Nanobody design against a TIGR02453 family protein

The target was a TIGR02453 family protein from Actinomycetota. Its site combined strands bearing aromatic and aliphatic side chains with nearby loops and helical segments rich in charged residues.

Target sequence: MTRVAAPAKIGTMTFTGFPDAAFEFYEGLEADNSKAYWQDHKAIYETAVKGPLTALLDELEPEFGQAKVFRPHRDVRFSADKSPYKTQQGAFLGTVVGVAGHYLAVDANGLLAGGGFRAHGTDQTKRMRAAVDSPAGAELERLVIDLRAAGFEIAGEQVATTPRGFAKDHPRIELLRHKELMALKRFGAPAWVSTTRARSEVEKAWRALGPINAWFAEHVGPSTQIGRPRR

Starting nanobody sequence: DVQLVESGGGLVQPGGSLRLSCAASGFTFSYYDMGWFRQAPGKEREFIGSIRSRSGITFYAVSEKGRFTISRDNSKNTLYLQMNSLRPEDTAVYYCAAVLELDPFRIFYWGQGTLVTVSS

Predicted complex (target, then binder):
């Protein structure tokens, strides 16, 4: 009995790129982040942003894991910035469950692809630091150098000072200060973003993150903490 | 190596003005929203205002009432805070921050702070 392929999602379309209207939508939202703007341009959001993103993610999920598309509304209850809408549309694919994955976003600046380690518990940060302080840390340092050379920016929450138990002059002190580590590549809005080439460029960027995500899978792994604070 | 270094703090008379600067390095400044915060002795860190990375649109806490102006120069990787009509209650350590939205979370980078003292 051959295995039946998973059914296509309702509303699935072939990905053909992000139109200029996607980026123009977010330019307008940045200038007027209001319910009136959103209601007046909701059809453009659906057809130019959410539709193409969903189509792209449907094509990428088999290799990179199940996608979560984030909600467009901001939670402003405890924020001085009362703008009701996020100025980007993001999605995350949990390629290495509980450890690392891939990130995609569309905003006024264009297309962004990234990924890396997201800490779900403090035990993971402790294991990362132990690995950075070992021979495995030289491998991570090399991977970071390679990613920067390929146009990625290294980001992620860091502590301000030397983490407890490590020397200030540690050769990899920069890596030790990270609580989590993301690599981000911003493509902007070149002409090819509105074509099927956008998929292949995202695939290439995400495959370039394969080795660093593998490093986190091997040396960090998922959290074993129950009911721990979310970060 | 991410660094945010504030400068321009010091002692100033009530009613005076100061201009704070924040020099940024180790990240792509033009992609980050920037903000100013302050912490008075014995109080929690308080939001002052922020400025969008691309549009340059600014947001200010209601309490500042138009006395402060935030600006940025992406070519110099520098954030500014112009403070006018200073009062003793403005005495605090002032921090700049860089913010990257990676919905559903934010990445914050913090400066070391610069002390502003407003007294006669």
């Amino acid at each position: 009995m051959t295995r039946v392929a998973a059914p296509a999602k309702i509303g699935t379309m072939t990905f053909t790129g992000f139109p200029d209207a996607a980026f123009e939508f977010y330019e307008g939202l940045e200038a007027d982040n209001s319910k009136a703007y959103w209601q007046d341009h909701k059809a453009i959001y659906e057809t130019a942003v959410k539709g193409p993103l969903t189509a792209l993610l449907d094509e990428l999920e088999p290799e990179f894991g199940q996608a979560k598309v984030f909600r467009p509304h901001r939670d402003v209850r405890f924020s001085a910035d009362k703008s009701p809408y996020k100025t980007q549309q993001g999605a995350f694919l949990g390629t290495v469950v509980g450890v690392a994955g891939h990130y995609l976003a569309v905003d006024a600046n264009g297309l962004l692809a990234g990924g890396g380690f997201r800490a779900h518990g403090t035990d993971q940060t402790k294991r990362m630091r132990a690995a950075v302080d070992s021979p495995a840390g030289a491998e991570l340092e090399r991977l970071v150098i390679d990613l920067r050379a390929a146009g990625f920016e290294i980001a992620g929450e860091q502590v301000a000072t030397t983490p407890r138990g490590f020397a200030k002059d540690h050769p990899r002190i920069e890596l030790l200060r990270h609580k989590e580590l993301m690599a981000l590549k911003r493509f902007g809005a070149p002409a090819w973003v509105s074509t099927t080439r956008a998929r292949s460029e995202v695939e290439k960027a995400w495959r370039a993150l394969g080795p660093i995500n593998a490093w986190f899978a091997e040396h960090v792994g998922p959290s074993t903490q129950i009911g721990r604070p979310r970060r | 190596d991410v660094q945010l270094v504030e400068s321009g703090g010091g002692l100033v008379q009530p009613g005076g003005s100061l201009r704070l600067s924040c020099a940024a390095s180790g990240f792509t400044f033009s992609y980050y929203d920037m903000g100013w915060f302050r912490q008075a002795p014995g109080k929690e860190r308080e939001f002052i205002g922020s400025i969008r990375s691309r549009s340059g649109i600014t947001f200010y806490a209601v309490s500042e009432k138009g006395r402060f102006t935030i600006s940025r120069d992406n070519s110099k990787n520098t954030l500014y805070l112009q403070m006018n009509s200073l009062r003793p209650e403005d005495t605090a350590v002032y921090y700049c921050a860089a913010v990257l939205e990676l919905d559903p979370f934010r990445i914050f980078y913090w400066g070391q702070g610069t002390l502003v003292t407003v007294s006669s």

All structures and binding outcomes described here were computed, not measured. Residues are numbered sequentially along each chain, not by an antibody scheme, and edits always refer to the binder.

1. Y32T+L100N+Y109Q was predicted to destabilize the complex greatly. In the starting design, binder Tyr32 in CDR1 had lain against target Glu153 and hydrogen-bonded to it. In CDR3, Tyr109 had bonded to the backbone of target Gly156, while binder Leu100 only grazed the site. The variant could not be placed reliably. Shorter side chains may have failed to reach the tyrosines' partners, but no single edit could be blamed.

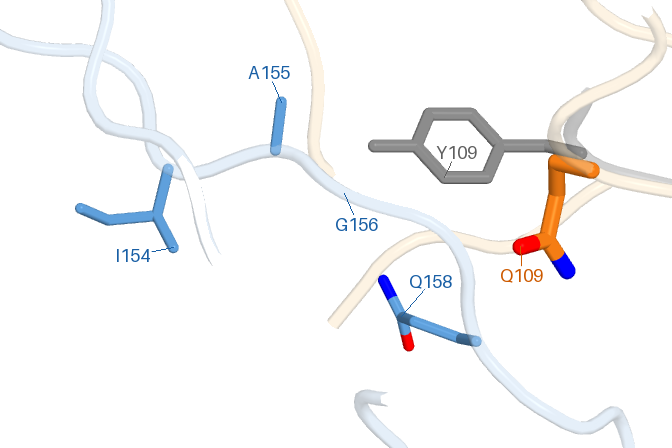
Y109Q is overlaid on the starting pose near target Ile154, Ala155 and Gly156, with the old side chain gray, the new one orange and target residues blue. These views use one predicted model apiece and draw its polar contacts as dashes; the description keeps to bonds found in a majority of the models.

2. R54T+E101D gave a predicted gain and became the best design so far. In CDR2, Arg54 had formed a salt bridge with target Glu27 and a hydrogen bond with target Asn109, whereas the smaller threonine bonded to target Glu30. Binder Arg52 moved its salt bridge from target Asp81 to Glu30 and added a hydrogen bond to target Thr87. Position 101 in CDR3 kept its backbone bond to target Gln88, so the CDR2 rearrangement seemed the likelier cause.

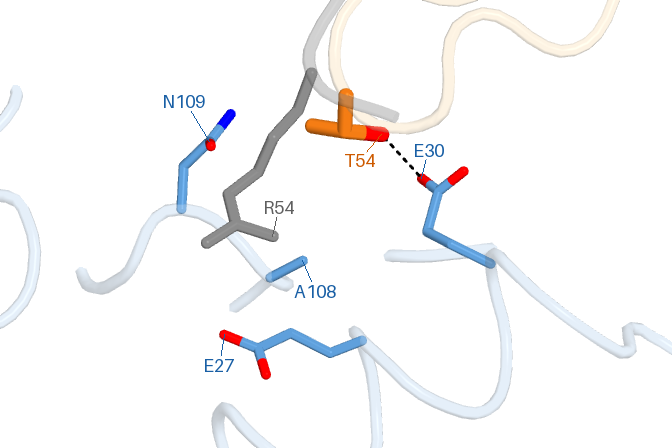
R54T is shown with target Glu27, Glu30, Ala108 and Asn109.

3. With S55G+D101E+I107V, predicted binding was weaker. Glycine removed the hydroxyl through which binder Ser55 had bonded to target Glu30, and binder Thr54 lost its bond there too. In CDR3, Ile107 had rested on target Gly156 and Glu157, a loop that the shorter valine hardly reached. Binder position 101 again kept its backbone bond. Either the lost hydrogen bonds or the thinner packing could have mattered.

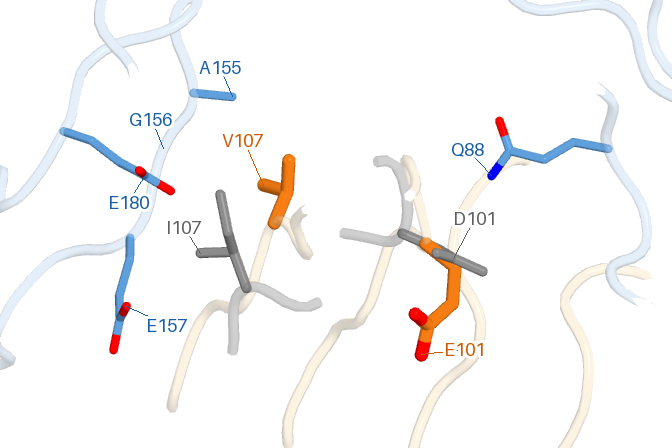
I107V and D101E are shown with target Gln88, Gly156 and Glu157.

4. The predicted effect of Y32S+Y109R was negative. Binder Ser32 made no lasting contact where tyrosine had engaged target Glu153, and binder Arg109 only brushed target Gly156, without the former hydrogen bond. Binder Arg52 also lost both its partners. As in variant 1, the tyrosines were replaced together, which suggested that at least one was useful without showing which.

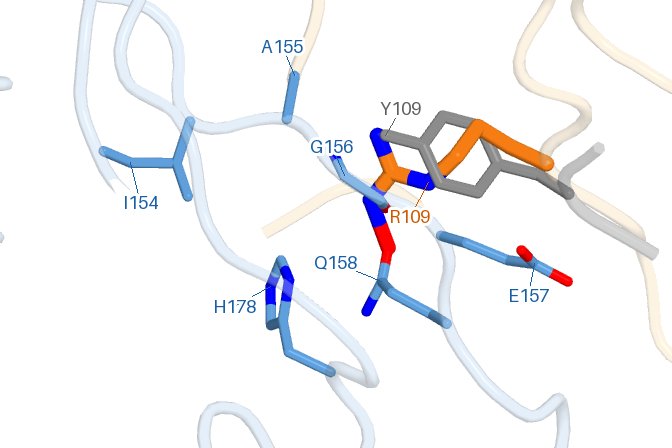
Y109R is shown beside target Ile154 through Gln158 and His178.

5. R52D+R106S+I107P brought a large predicted loss, and no dependable binding arrangement emerged. Aspartate put a negative charge where binder Arg52 had paired with target Glu30, probably turning attraction into repulsion. Proline replaced the packing side chain of binder Ile107 and may have distorted CDR3. Any relief from removing binder Arg106, which had sat near the like charge of target Arg74, was not enough.

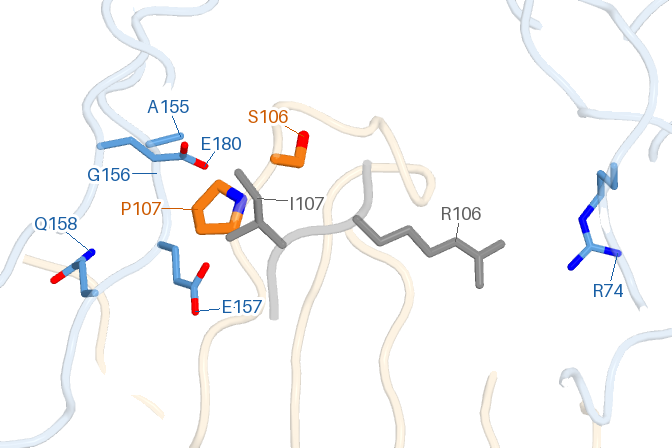
I107P and R106S are overlaid on the earlier pose near target Arg74, Gly156 and Glu157.

6. T54V+I57K+F105W was predicted to stabilize the complex, and all three edits were carried forward. In CDR3, Phe105 had leaned on target Arg118, and the larger tryptophan also reached target Phe92 and Tyr103. Binder Val54 traded a hydrogen bond for packing against target Glu30 and Ala108. Binder Lys57 bonded to the backbone of target Ala31, where isoleucine had offered little contact. Fuller coverage of the aromatic strand surface was a plausible explanation, although tryptophan was not tested alone.

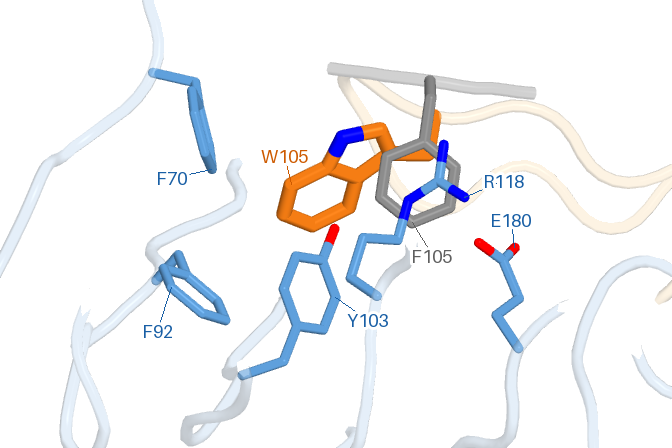
F105W is shown with target Phe70, Phe92, Tyr103 and Arg118.

7. Y31W+S55G was predicted to be harmless but no help, and was not kept. In CDR1, Tyr31 had touched target Asn109 and Arg186, while tryptophan lay against target Glu153, Leu184 and Arg186. Binder Gly55 gave up contact with target Glu30. New backbone bonds from binder Thr28 and Leu102 may have offset this and the hydrogen bonds lost by binder Tyr32 and Lys57.

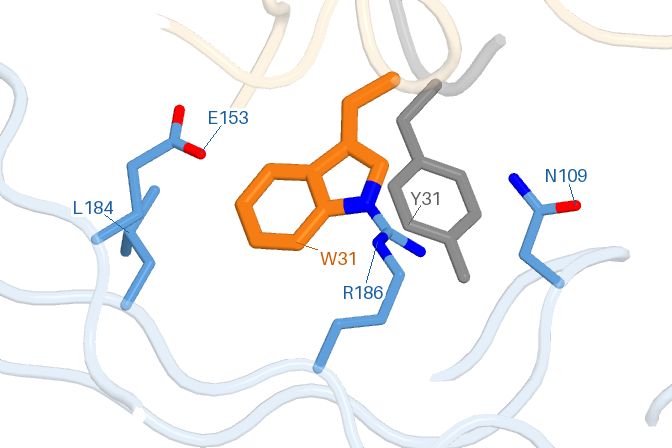
Y31W is shown with target Asn109, Glu153, Leu184 and Arg186.

8. S55G+V99M+P104G left predicted binding about the same, so variant 6 remained the best design so far. In CDR3, Pro104 had rested on target Phe70. With glycine there, binder Asp103 took over that contact and gained hydrogen bonds to target Gln88 and Tyr103. Against this, binder positions 55 and 57 lost their bonds to target Glu30 and Ala31, perhaps cancelling the benefit. Neither side chain at binder position 99 held a contact with the target.

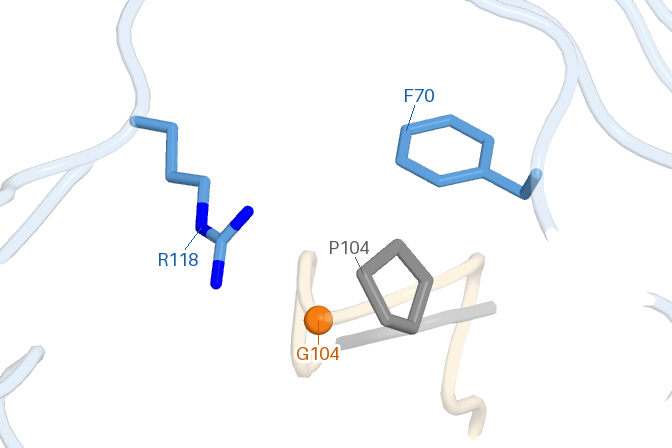
P104G is shown with target Phe70 and Arg118.

9. D101S+W105M+I107R was predicted to be very harmful, leaving the binder's placement uncertain. Binder Trp105 had covered target Phe92, Tyr103 and Arg118, and binder Ile107 had met target Gly156, Glu157 and Met182. Methionine lacks the broad ring, and a long, positive arginine may have fitted poorly beside this partly nonpolar surface. Replacing binder Asp101, whose backbone had bonded to target Gln88, could also have contributed.

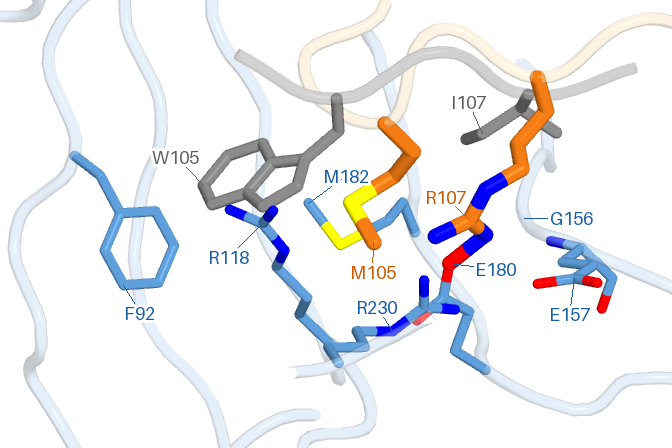
I107R and W105M are shown with target Phe92, Arg118, Glu157 and Met182.

10. Predicted binding was much weaker with R52H+F59Y. Binder His52 still hydrogen-bonded to target Glu30 but lacked arginine's salt bridge and its bond to target Thr87. In the same loop, Phe59 had pressed against target Asp81, whereas tyrosine only skimmed target Lys82. The binder shifted, and its positions 54, 55 and 57 lost contacts. A shorter, mostly neutral histidine may have been unable to anchor CDR2, though the tyrosine's share remained unknown.

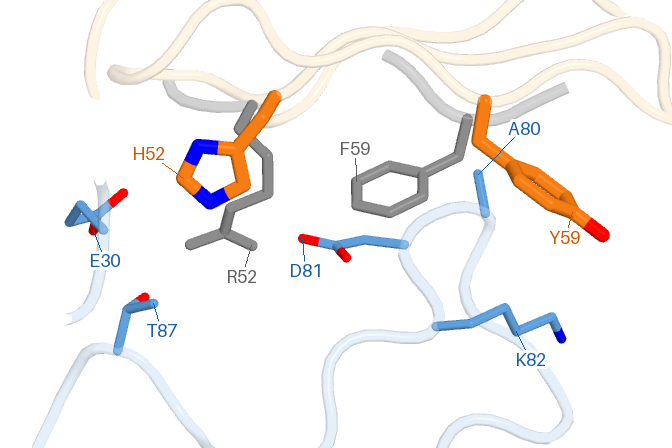
R52H and F59Y are shown with target Glu30, Asp81, Lys82 and Thr87.

11. V99M+P104G+F108K had a positive predicted effect and became the best design so far. As in variant 8, binder Asp103 took over target Phe70 from the proline and bonded to target Gln88 and Tyr103, suggesting that glycine let CDR3 settle differently. Binder Asp101 lost its backbone bond to target Gln88. Binder positions 99 and 108 made no lasting target contact before or after. The advantage over variant 8 could have come from keeping binder Ser55, or from an effect of F108K that the contacts did not explain.

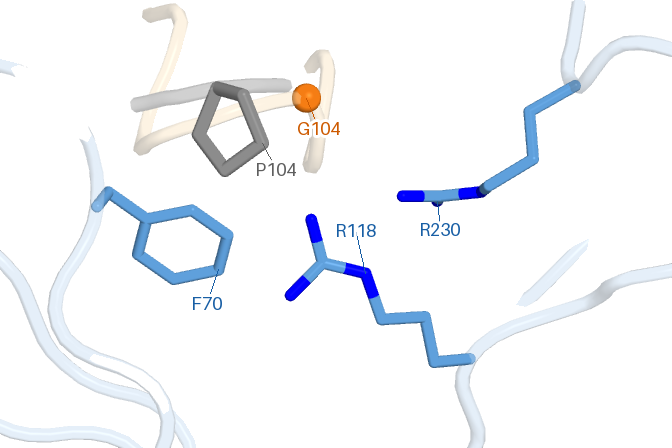
P104G is shown with target Phe70, Arg118 and Arg230.

12. The predicted effect of K57I+W105I+I107E was roughly neutral, and the edits were not retained. Binder Ile57 lost the bond to target Ala31. Binder Ile105 met only target Tyr103 and Met182, a smaller patch than tryptophan had covered, and binder Glu107 kept target Ala155 but not Met182. A new bond between the backbones of binder Arg106 and target Gly156 may have compensated. In this setting, neither Trp105 nor Ile107 was indispensable to the binder.

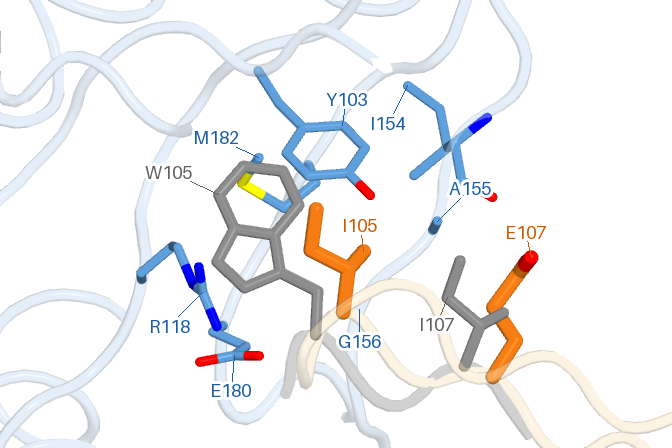
W105I and I107E are shown with target Tyr103, Arg118, Ala155 and Met182.

13. L102I+D103G+Y109K produced a large predicted loss. Binder Ile102 still sat on target Tyr103 and Leu184, as leucine had. Binder Gly103, however, made only a backbone bond to target Tyr103, without aspartate's salt bridge to target Lys86, its side-chain hydrogen bonds or its packing. Binder Lys109 lost tyrosine's bonds to target Glu153 and the Ile154 backbone. The loss of these polar anchors was the likeliest cause.

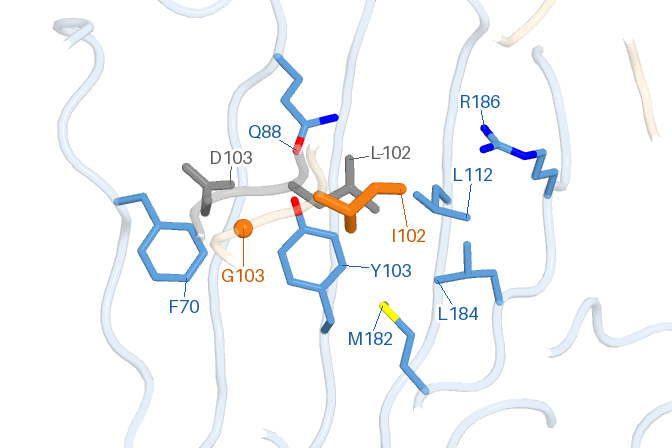
D103G and L102I are shown with target Phe70, Gln88, Tyr103 and Leu184.

14. D101G+L102F was predicted to destabilize the complex severely, and no trustworthy pose was found. Binder Leu102 had nestled among target Tyr103, Met182 and Leu184, where a rigid phenyl ring may have been too bulky. Binder Asp101 had made little contact, but a second glycine near binder Gly104 could have left CDR3 too flexible.

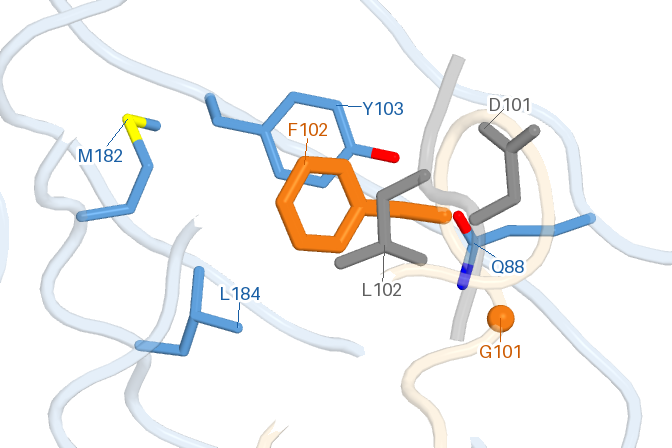
L102F and D101G are shown with target Gln88, Tyr103, Met182 and Leu184.

The best design overall was variant 11, carrying R54V+I57K+V99M+E101D+P104G+F105W+F108K relative to the start. Its predicted binding was much stronger than the starting design's, and its interface was modelled with moderate confidence.

Final sequence: DVQLVESGGGLVQPGGSLRLSCAASGFTFSYYDMGWFRQAPGKEREFIGSIRSVSGKTFYAVSEKGRFTISRDNSKNTLYLQMNSLRPEDTAVYYCAAMLDLDGWRIKYWGQGTLVTVSS

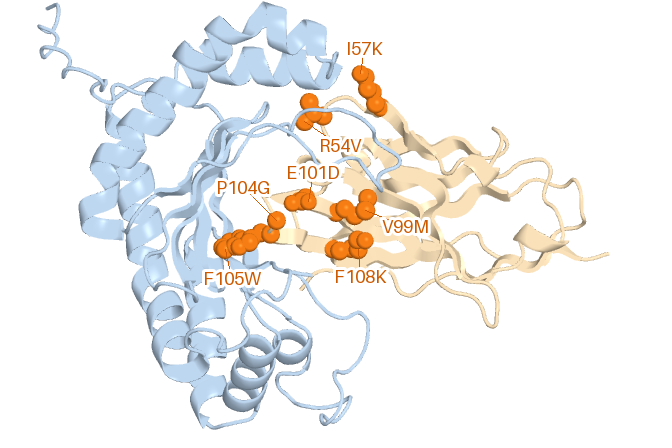
The final complex is shown with the target pale blue, the binder pale orange and the side chains that differ from the start as orange spheres.

Because edits always came in groups, preferences at single positions remained inferences. In CDR3, the predictions favored leucine at 102 against target Tyr103, Met182 and Leu184, and aspartate at 103 for target Lys86, Gln88 and Tyr103, with glycine beside it at 104. They favored hydrophobic packing from binder Trp105 and Ile107, although isoleucine and glutamate there were tolerated in one combination. In CDR2, they favored arginine at 52 to pair with target Glu30, supported by small residues at 54 and 55 and phenylalanine at 59. Binder tyrosines at 32 and 109 supplied hydrogen bonds around target Glu153. The predictions disfavored combinations that replaced the binder's Arg52, Asp103 or those tyrosines, put phenylalanine at 102 beside glycine at 101, or placed proline or arginine at 107.